A phenylalanine in a loop just beyond a beta strand is the landmark of this site on a PD(D/E)XK endonuclease domain-containing protein from Ktedonobacteraceae.

Target sequence: MLTRKVKNNTARKGEITETIVLAKLVELGYECLLPFGHDSRYDIAIDDGGKLIRVQCKTARYIEEIGCVHFPTVTTYARVGGKQHIRKGYKGQIEYFGVYCPDLGKVYLVPIEDAPEYEMTLRLQPTKNNQEKGVRWAKDYEV

Starting binder, a 68-residue minibinder: RPAVREVEIGGSRLTFEAVQDPPEGPGARFLRIRNENPGFSITVPEELLAAVFAVKREFRAFLAELFR

The predicted pose of the binder on its target:
Amino acid sequence: MLTRKVKNNTARKGEITETIVLAKLVELGYECLLPFGHDSRYDIAIDDGGKLIRVQCKTARYIEEIGCVHFPTVTTYARVGGKQHIRKGYKGQIEYFGVYCPDLGKVYLVPIEDAPEYEMTLRLQPTKNNQEKGVRWAKDYEV
Amino acid sequence: RPAVREVEIGGSRLTFEAVQDPPEGPGARFLRIRNENPGFSITVPEELLAAVFAVKREFRAFLAELFR
């Protein structure tokens, strides 16, 4: 009898994140499509009256020290030969990030046009100096 | 012969269907998920995950044949 090892924590987090985002979308009444292939740049698509809205799922952290939710907006690849990393964004390939923050039990839908090139923070706590210009508030993306 | 499966999860009845909609080049295949009774919460994400994997496994050969 073969015994299969438990998946590592990163792979398990990805599966959980996709499932929780999917569950939220289905609960809201969206008709969802899961791509059946390894080359897709999105995890879930929403069929909005025949228009395909593509969603890439990301697992976020809550950074308590600064009161923010943080997640990457790229996929990072190692080059053959091992020393350099390639970061690949999603512009032109998705419409939203579907973000799950396990620390808070919250799901966010973030339009790609609001996302910076490499990573994004969503603020929960007020800034120390009350600066609000350019702030991306978590409550504005929460579903 | 449609590849369709119904599953109940936490009061929600979900329909899973193997489709190509919309076509976006070679290999654009989908598992479509509809909630047949919206307004009920899906409170057991692990059951949803298990259902998705089971349905994908069942439909793998059918999905490959459908898009040939």
């Amino acid at each position: 009898m073969l015994t299969r090892k438990v998946k590592n924590n990163t792979a398990r987090k990805g599966e959980i994140t996709e499932t929780i985002v999917l569950a939220k979308l289905v609960e809201l009444g969206y008709e969802c499509l899961l791509p059946f292939g390894h080359d897709s740049r999105y995890d879930i698509a929403i069929d909005d009256g025949g228009k395909l809205i593509r969603v890439q799922c990301k697992t976020a952290r809550y950074i308590e020290e600064i009161g923010c939710v943080h997640f990457p907006t790229v996929t990072t690849y190692a080059r053959v030969g091992g020393k350099q990393h390639i970061r690949k964004g999603y512009k032109g390939q998705i419409e939203y990030f579907g973000v799950y923050c396990p620390d808070l039990g919250k799901v966010y839908l973030v339009p790609i046009e609001d996302a910076p090139e490499y990573e994004m923070t969503l603020r929960l706590q007020p800034t120390k100096n009350n600066q609000e210009k350019g702030v991306r508030w978590a409550k504005d993306y929460e579903v | 012969r449609p590849a369709v499966r119904e599953v109940e999860i936490g009061g929600s009845r979900l329909t899973f269907e193997a489709v190509q909609d919309p076509p976006e080049g070679p290999g654009a295949r989908f598992l479509r998920i509809r909630n047949e009774n919206p307004g009920f919460s899906i409170t057991v994400p692990e059951e949803l995950l298990a259902a998705v994997f089971a349905v994908k496994r069942e439909f793998r050969a059918f999905l490959a044949e459908l898009f040939r």

That phenylalanine is target F36. The binder pairs its third strand with the target strand leading up to it and lays its helix against the target helix running from R12 to L28. All structures and outcomes here are model predictions, and experiments might show something different. Each mutant is made from the running best and compared with it. Changes are always in the binder, and the target's residues are identified as such.

Q: What does F30K/V55R/K56R do? On the binder's pairing strand, F30 rests against target L33, P35 and Y42. In its helix, V55 has no lasting contact and K56 lies against target L34 and F36.

A: This mutant is a poorer predicted binder and sits in a different pose. K30 loses the ring's contacts, R55 hydrogen-bonds to the backbone of target P35, and R56 forms a salt bridge with target E18. The new polar contacts may not repay the lost hydrophobic ones, though no change is tested alone.

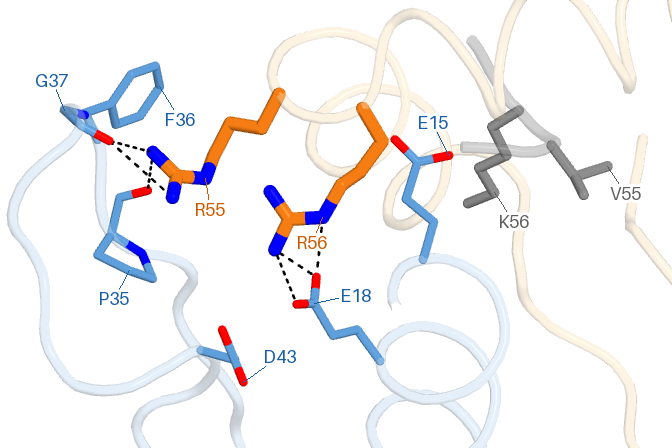
K56R and V55R near target E15, E18, P35 and F36, with the old binder laid onto the new pose; old side chains are gray, new ones orange and target residues blue. The close-ups each come from a single predicted structure, whose polar contacts are dashed; only those that persist from model to model count as bonds in the text.

Q: How about R34M, where the strand's arginine leans on target E31?

A: Predicted binding is about the same. Methionine leans on target E31 too, suggesting that this contact does not need a positive charge.

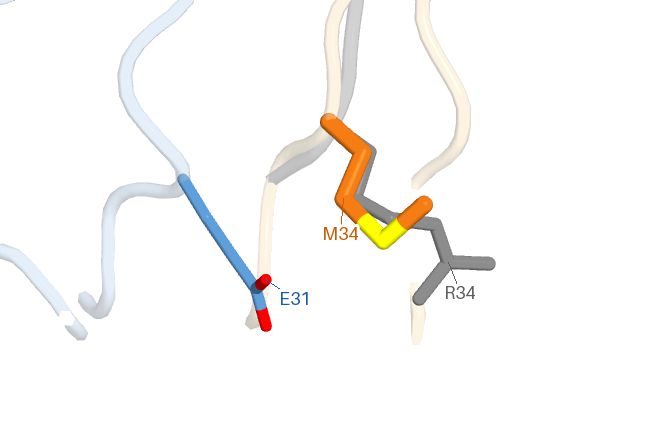
R34M beside target E31.

Q: What comes of V19M/R29F/I33V? V19, on the second strand, grazes target L33. R29 touches target F36 and pairs with its backbone, while I33 pairs with target C32 and touches target L22 and L34.

A: Together they are expected to make little difference. M19 and F29 keep the old contacts, and V33 trades target L22 for V26. The backbone pairing survives, as it often can when only side chains are swapped.

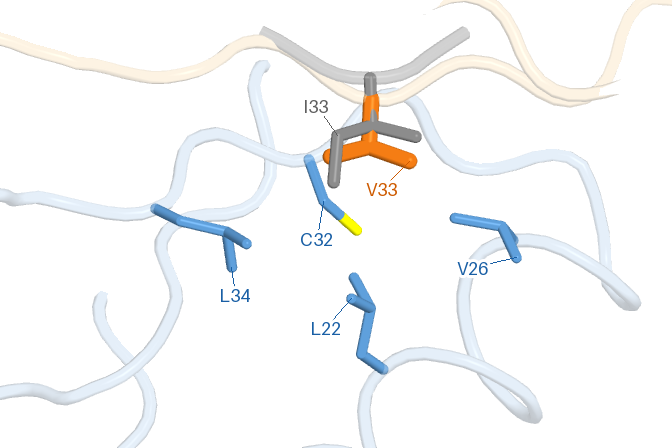
I33V among target L22, V26, C32 and L34.

Q: And R29Q/L31Y/R34M? Along the pairing strand, R29 and L31 make backbone hydrogen bonds with target F36 and L34 respectively, and R34 touches target E31.

A: The combination is expected to hurt badly, and no reliable pose emerges. R34M was harmless alone, so suspicion falls on the other changes. A bulky tyrosine at 31 could crowd the strand pairing, but that is a guess.

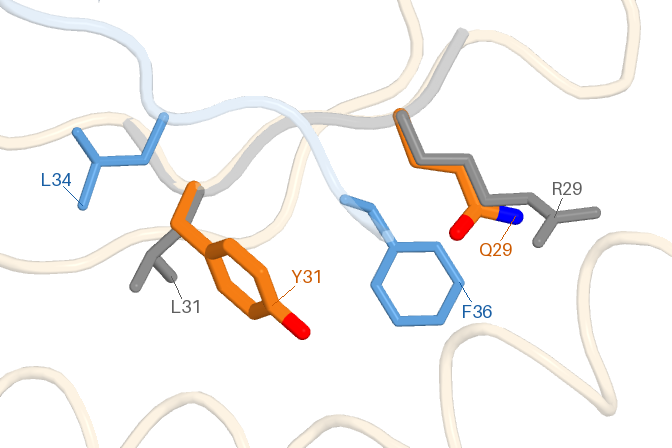
L31Y and R29Q with target L34 and F36.

Q: What happens with L49R/V52W/K56G in the helix? L49 touches target T19, V52 touches target L34, and K56 touches target L34 and F36.

A: The result is a poorer predicted binder. R49 gains a salt bridge with target E15 and W52 reaches target L22, but G56 makes no lasting contact and binder P45 leaves target I20. Glycine may weaken the helix, or tryptophan may wedge it away.

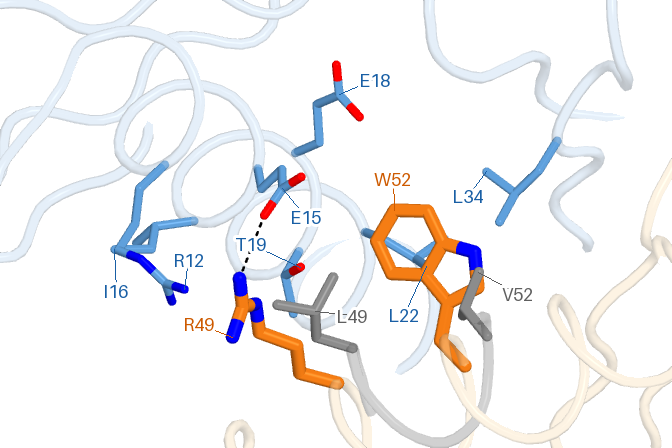
L49R and V52W near target E15, T19, L22 and L34.

Q: How does F30K/I33V fare? F30 covers target L33, P35 and Y42, and I33 contacts target L22 and L34.

A: It is a much poorer predicted binder, with no dependable placement on the target. I33V was tolerated in an earlier mutant, whereas both mutants carrying F30K lose ground. Lysine is probably a poor substitute for a ring on this largely nonpolar patch.

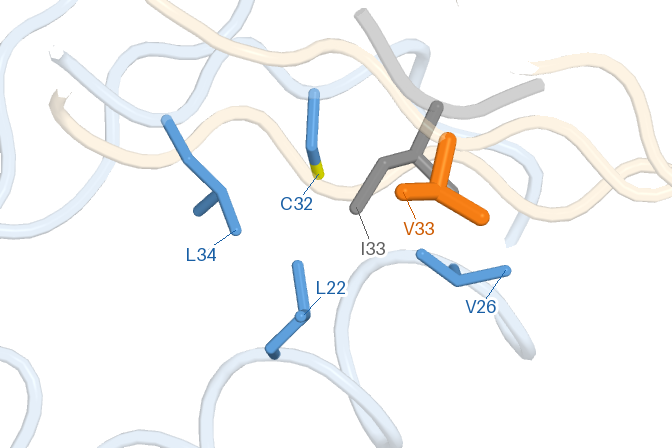
I33V by target L22, V26, C32 and L34, with the mutant laid onto the earlier pose.

Q: What about P22V/R32M/V52L? Loop residue P22 has no regular partner. On the strand, R32 touches target E31 and L33 and forms salt bridges with target E31 and D47. V52 touches target L34.

A: Predicted binding holds about level. V22 stays clear, L52 meets target L22 instead of L34, and M32 keeps the packing without the salt bridges. Those bridges may contribute little, unless the other changes mask their loss.

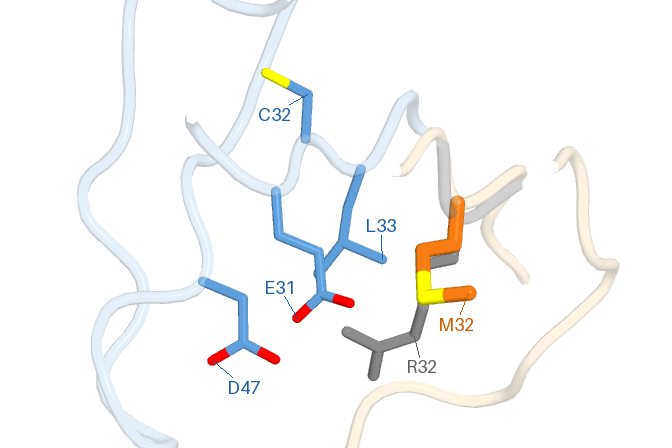
R32M near target E31, L33 and D47.

Q: What is the effect of L49F/L63W, at helix leucines that touch target T19 and F36, respectively?

A: The pair is expected to hurt greatly, and the complex can no longer be modelled with confidence. Either ring may be too large for the space that leucine fills.

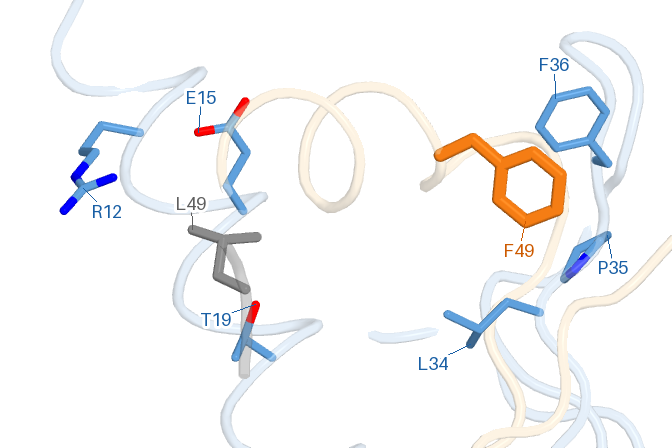
L49F near target E15 and T19, with the mutant laid onto the earlier pose.

Q: What does F30Y do, adding a hydroxyl to the ring that lies on target L33, P35 and Y42?

A: In this background it gives a far poorer predicted binder with no trustworthy pose. The contacts do not explain so large an effect from so small a change.

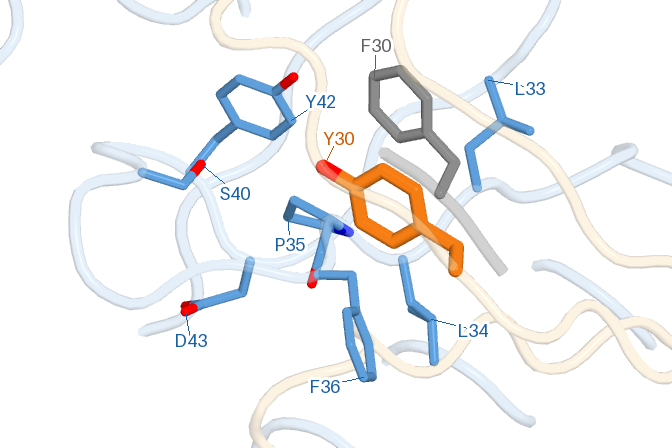
F30Y near target L33, P35 and Y42, with the mutant laid onto the earlier pose.

Q: And V44Y/F53R? V44, in the loop before the helix, has no lasting contact, while F53 in the helix lies against target E15.

A: This is a better predicted binder, and it becomes the running best with both changes. R53 forms a salt bridge with target E15, despite the like charge of target R12 nearby, and binder L49 now touches that glutamate too. Arginine plausibly suits an acidic partner better than phenylalanine does. Y44 still has no steady contact, but an indirect contribution cannot be excluded.

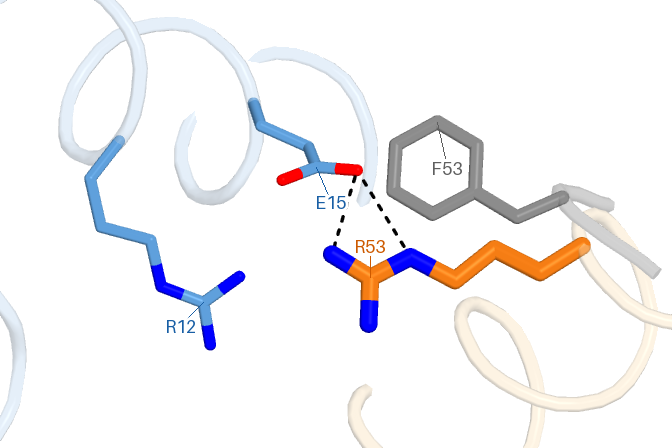
F53R with target R12 and E15.

Q: What follows from P23R, at a loop proline with no steady hold on the target?

A: The change is expected to help and is carried forward. R23 forms a salt bridge with target D47 and lies against target L52, which binder E24 also touches. Binder D21 comes near the like charge of target D47, but the arginine's reach and positive charge appear to outweigh that.

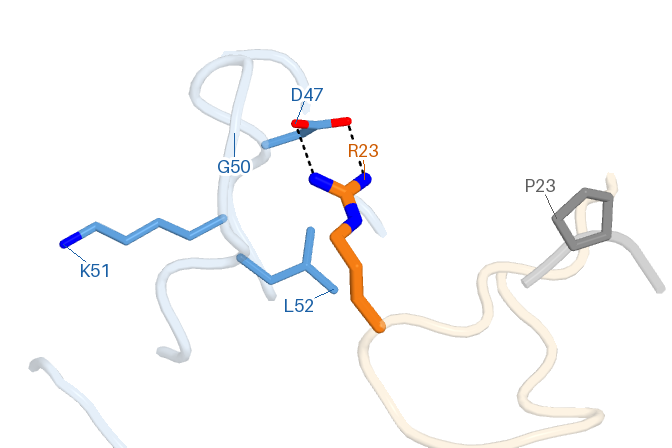
P23R near target D47, G50 and L52, with the old binder laid onto the new pose.

Q: How does P38N/G39L turn out? In the loop after the pairing strand, P38 rests on target G29 and G39 brushes target E27.

A: It is neither a better nor a poorer predicted binder. Both positions loosen their contact and binder L48 leaves target T19, while binder F40 settles against target A23 and V26. Gains and losses may cancel.

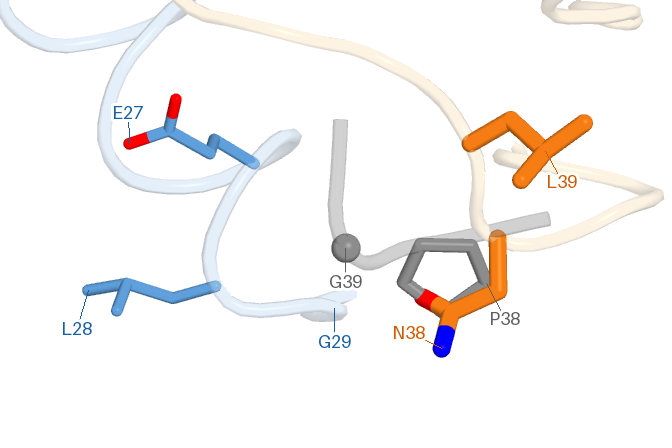
P38N and G39L near target E27, L28 and G29.

Q: What of I33H/S41K? I33 sits against target L22 and L34, and loop residue S41 only skims target E27.

A: These changes are expected to hurt severely. H33 keeps the backbone pairing with target C32 but exchanges the leucines for target V26, and K41 gains no salt bridge with target E27. A polar ring probably fits this hydrophobic spot badly, although the lysine may share the blame.

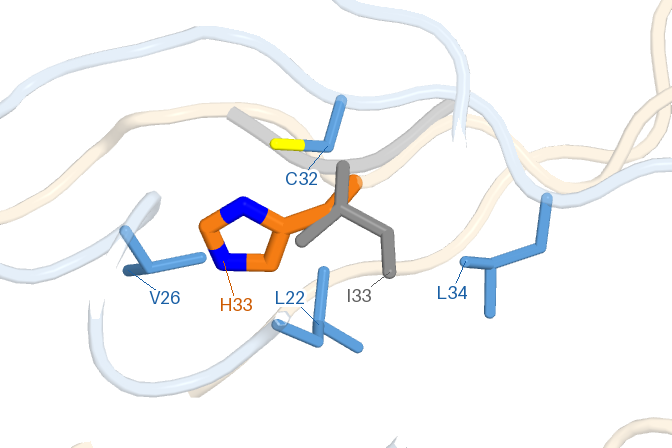
I33H among target L22, V26, C32 and L34.

Q: What does F30Y/I33V/F40I do? F30 now touches target L33, L34, P35 and Y42, I33 touches target L22 and L34, and loop residue F40 grazes target E27.

A: The mutant is a better predicted binder and takes over as the running best. Y30 keeps the ring's contacts and hydrogen-bonds to target Y42. Binder E24 gives up its own bond to that tyrosine and forms a salt bridge with target R54. V33 touches target V26 and L34, while I40 remains marginal.

F30Y alone was very damaging in the starting design, so its effect seems to depend on its surroundings, including the changes kept since then. No single change can take the credit.

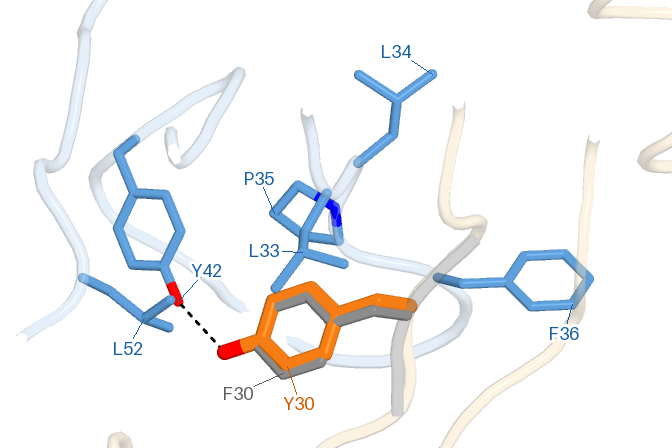
F30Y with target L33, L34, P35 and Y42.

Q: How about A28R, at a loop alanine in faint contact with target H38?

A: It is expected neither to help nor to hurt. The arginine merely brushes target S40, apparently finding no partner for its charge.

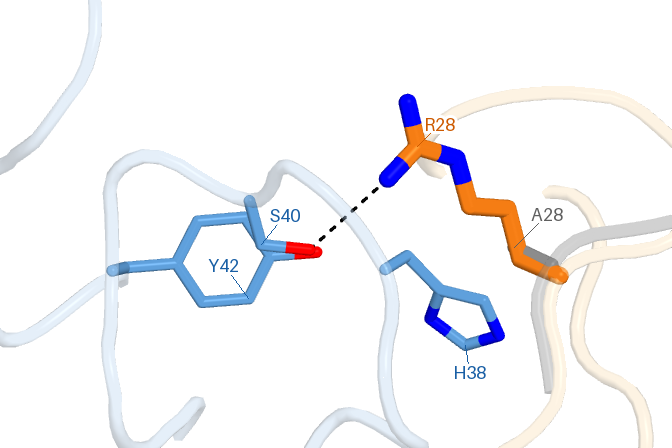
A28R near target H38, S40 and Y42.

Q: What happens with A18L/R29P? A18, on the second strand, has no regular contact, and R29 pairs with the backbone of target F36.

A: Predicted binding is essentially unchanged. L18 reaches target F36, while P29 touches target F36 and H38 and hydrogen-bonds to the latter. Proline has no backbone NH, so its continued pairing with target F36 presumably uses its carbonyl. The added contacts bring no evident gain.

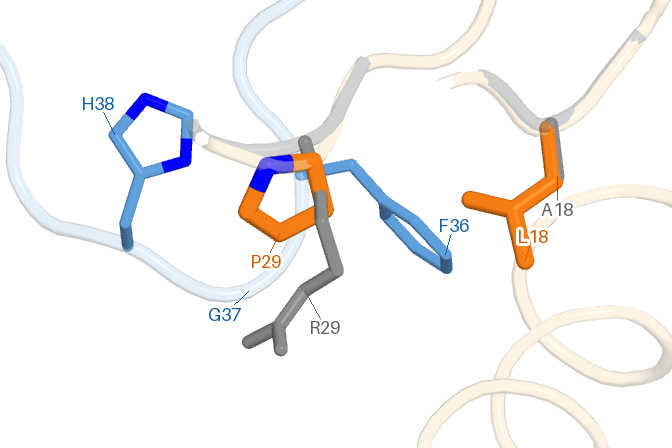
R29P and A18L near target F36, G37 and H38.

Q: And R34A/S41V/V52F? The contacts here are all light: R34 with target E31, S41 with target E27, and V52 with target L22 and L34.

A: This makes a much poorer predicted binder. A34 and V41 stay marginal, while F52 presses on target L34 and binder L31 loses its packing there. The ring may displace its neighbour. That would fit the other results at 52, where leucine was tolerated and tryptophan appeared in a poorer mutant, though none was tested alone.

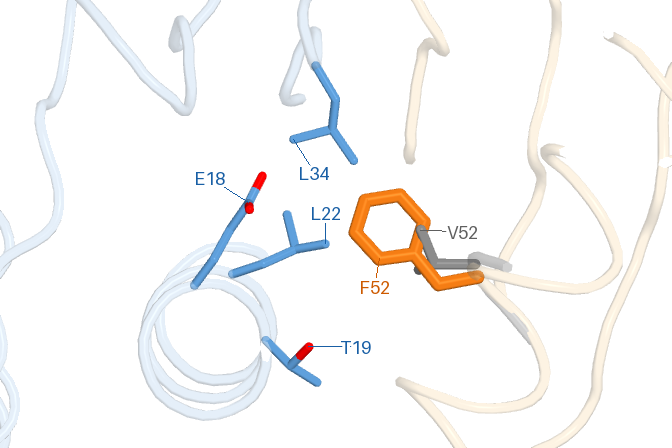
V52F near target E18, T19, L22 and L34.

Q: What comes of V33Y/E46Q? V33 touches target V26 and L34, and E46 in the helix forms a salt bridge with target R12.

A: A large loss of binding is predicted. Q46 drops the bridge, and Y33 touches target L22 and V26 but leaves target L34. Along the strand, binder L31 and R32 lose packing and N35 loses its hydrogen bond to target V26. The large ring probably disturbs the strand's fit, and the missing bridge may add to the cost.

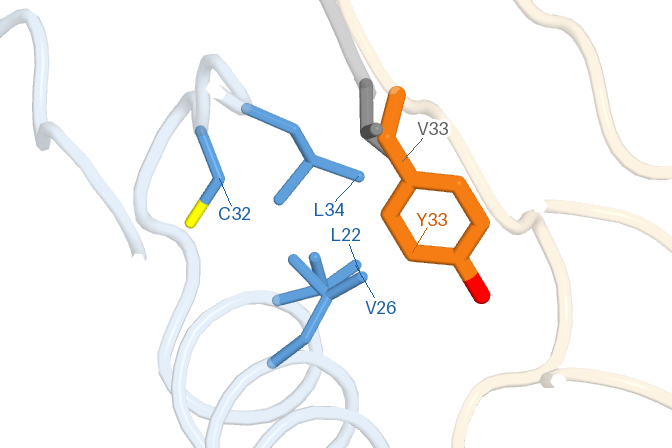
V33Y among target L22, V26, C32 and L34.

Q: What is the effect of P22E, at a loop proline with no lasting target contact?

A: It is an about equally good predicted binder. Glutamate finds no partner either, which probably explains the indifference.

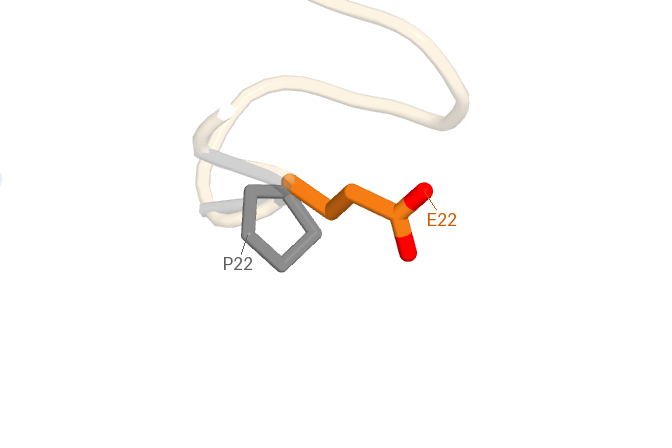
P22E, with no target residue close enough to draw.

The best design overall carries P23R/F30Y/I33V/F40I/V44Y/F53R. It is a far better predicted binder than the start, and its interface is modelled with confidence.

Final sequence: RPAVREVEIGGSRLTFEAVQDPREGPGARYLRVRNENPGISITYPEELLAAVRAVKREFRAFLAELFR

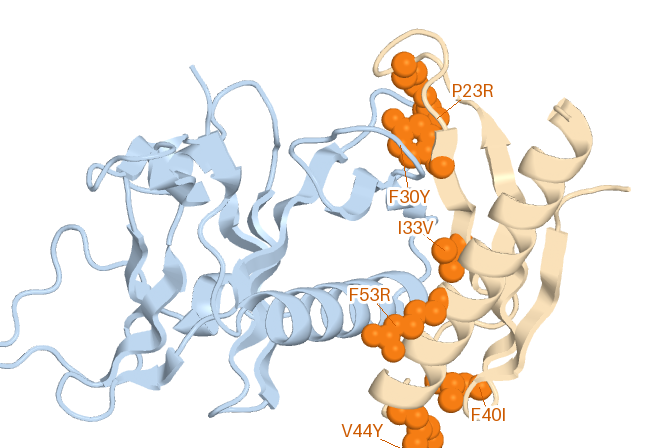
The whole final complex, with the target pale blue, the binder pale orange and side chains that differ from the start as orange spheres.

The predictions favor a binder built around strand pairing, with its residues 29, 31 and 33 hydrogen-bonded to the backbone of target F36, L34 and C32, and its N35 to that of target V26. Position 33 suits a compact hydrophobic side chain such as valine or isoleucine. Position 30 suits an aromatic ring over target L33, P35 and Y42, with tyrosine favored only in the later background. Position 29 accepts varied side chains.

In the binder's helix, the favored design keeps L48 and L49 against target T19 and its neighbours, and surrounds target F36 with K56, F59, R60 and L63. At the edges, the predictions favor complementary charges: binder R23 with target D47, R53 with target E15, E24 with target R54 and E46 with target R12. Of these, only R23 was tested alone.

They argue against lysine at binder position 30 and against rings at 31, 33, 49, 52 and 63, although each of these warnings comes from mutants with several changes.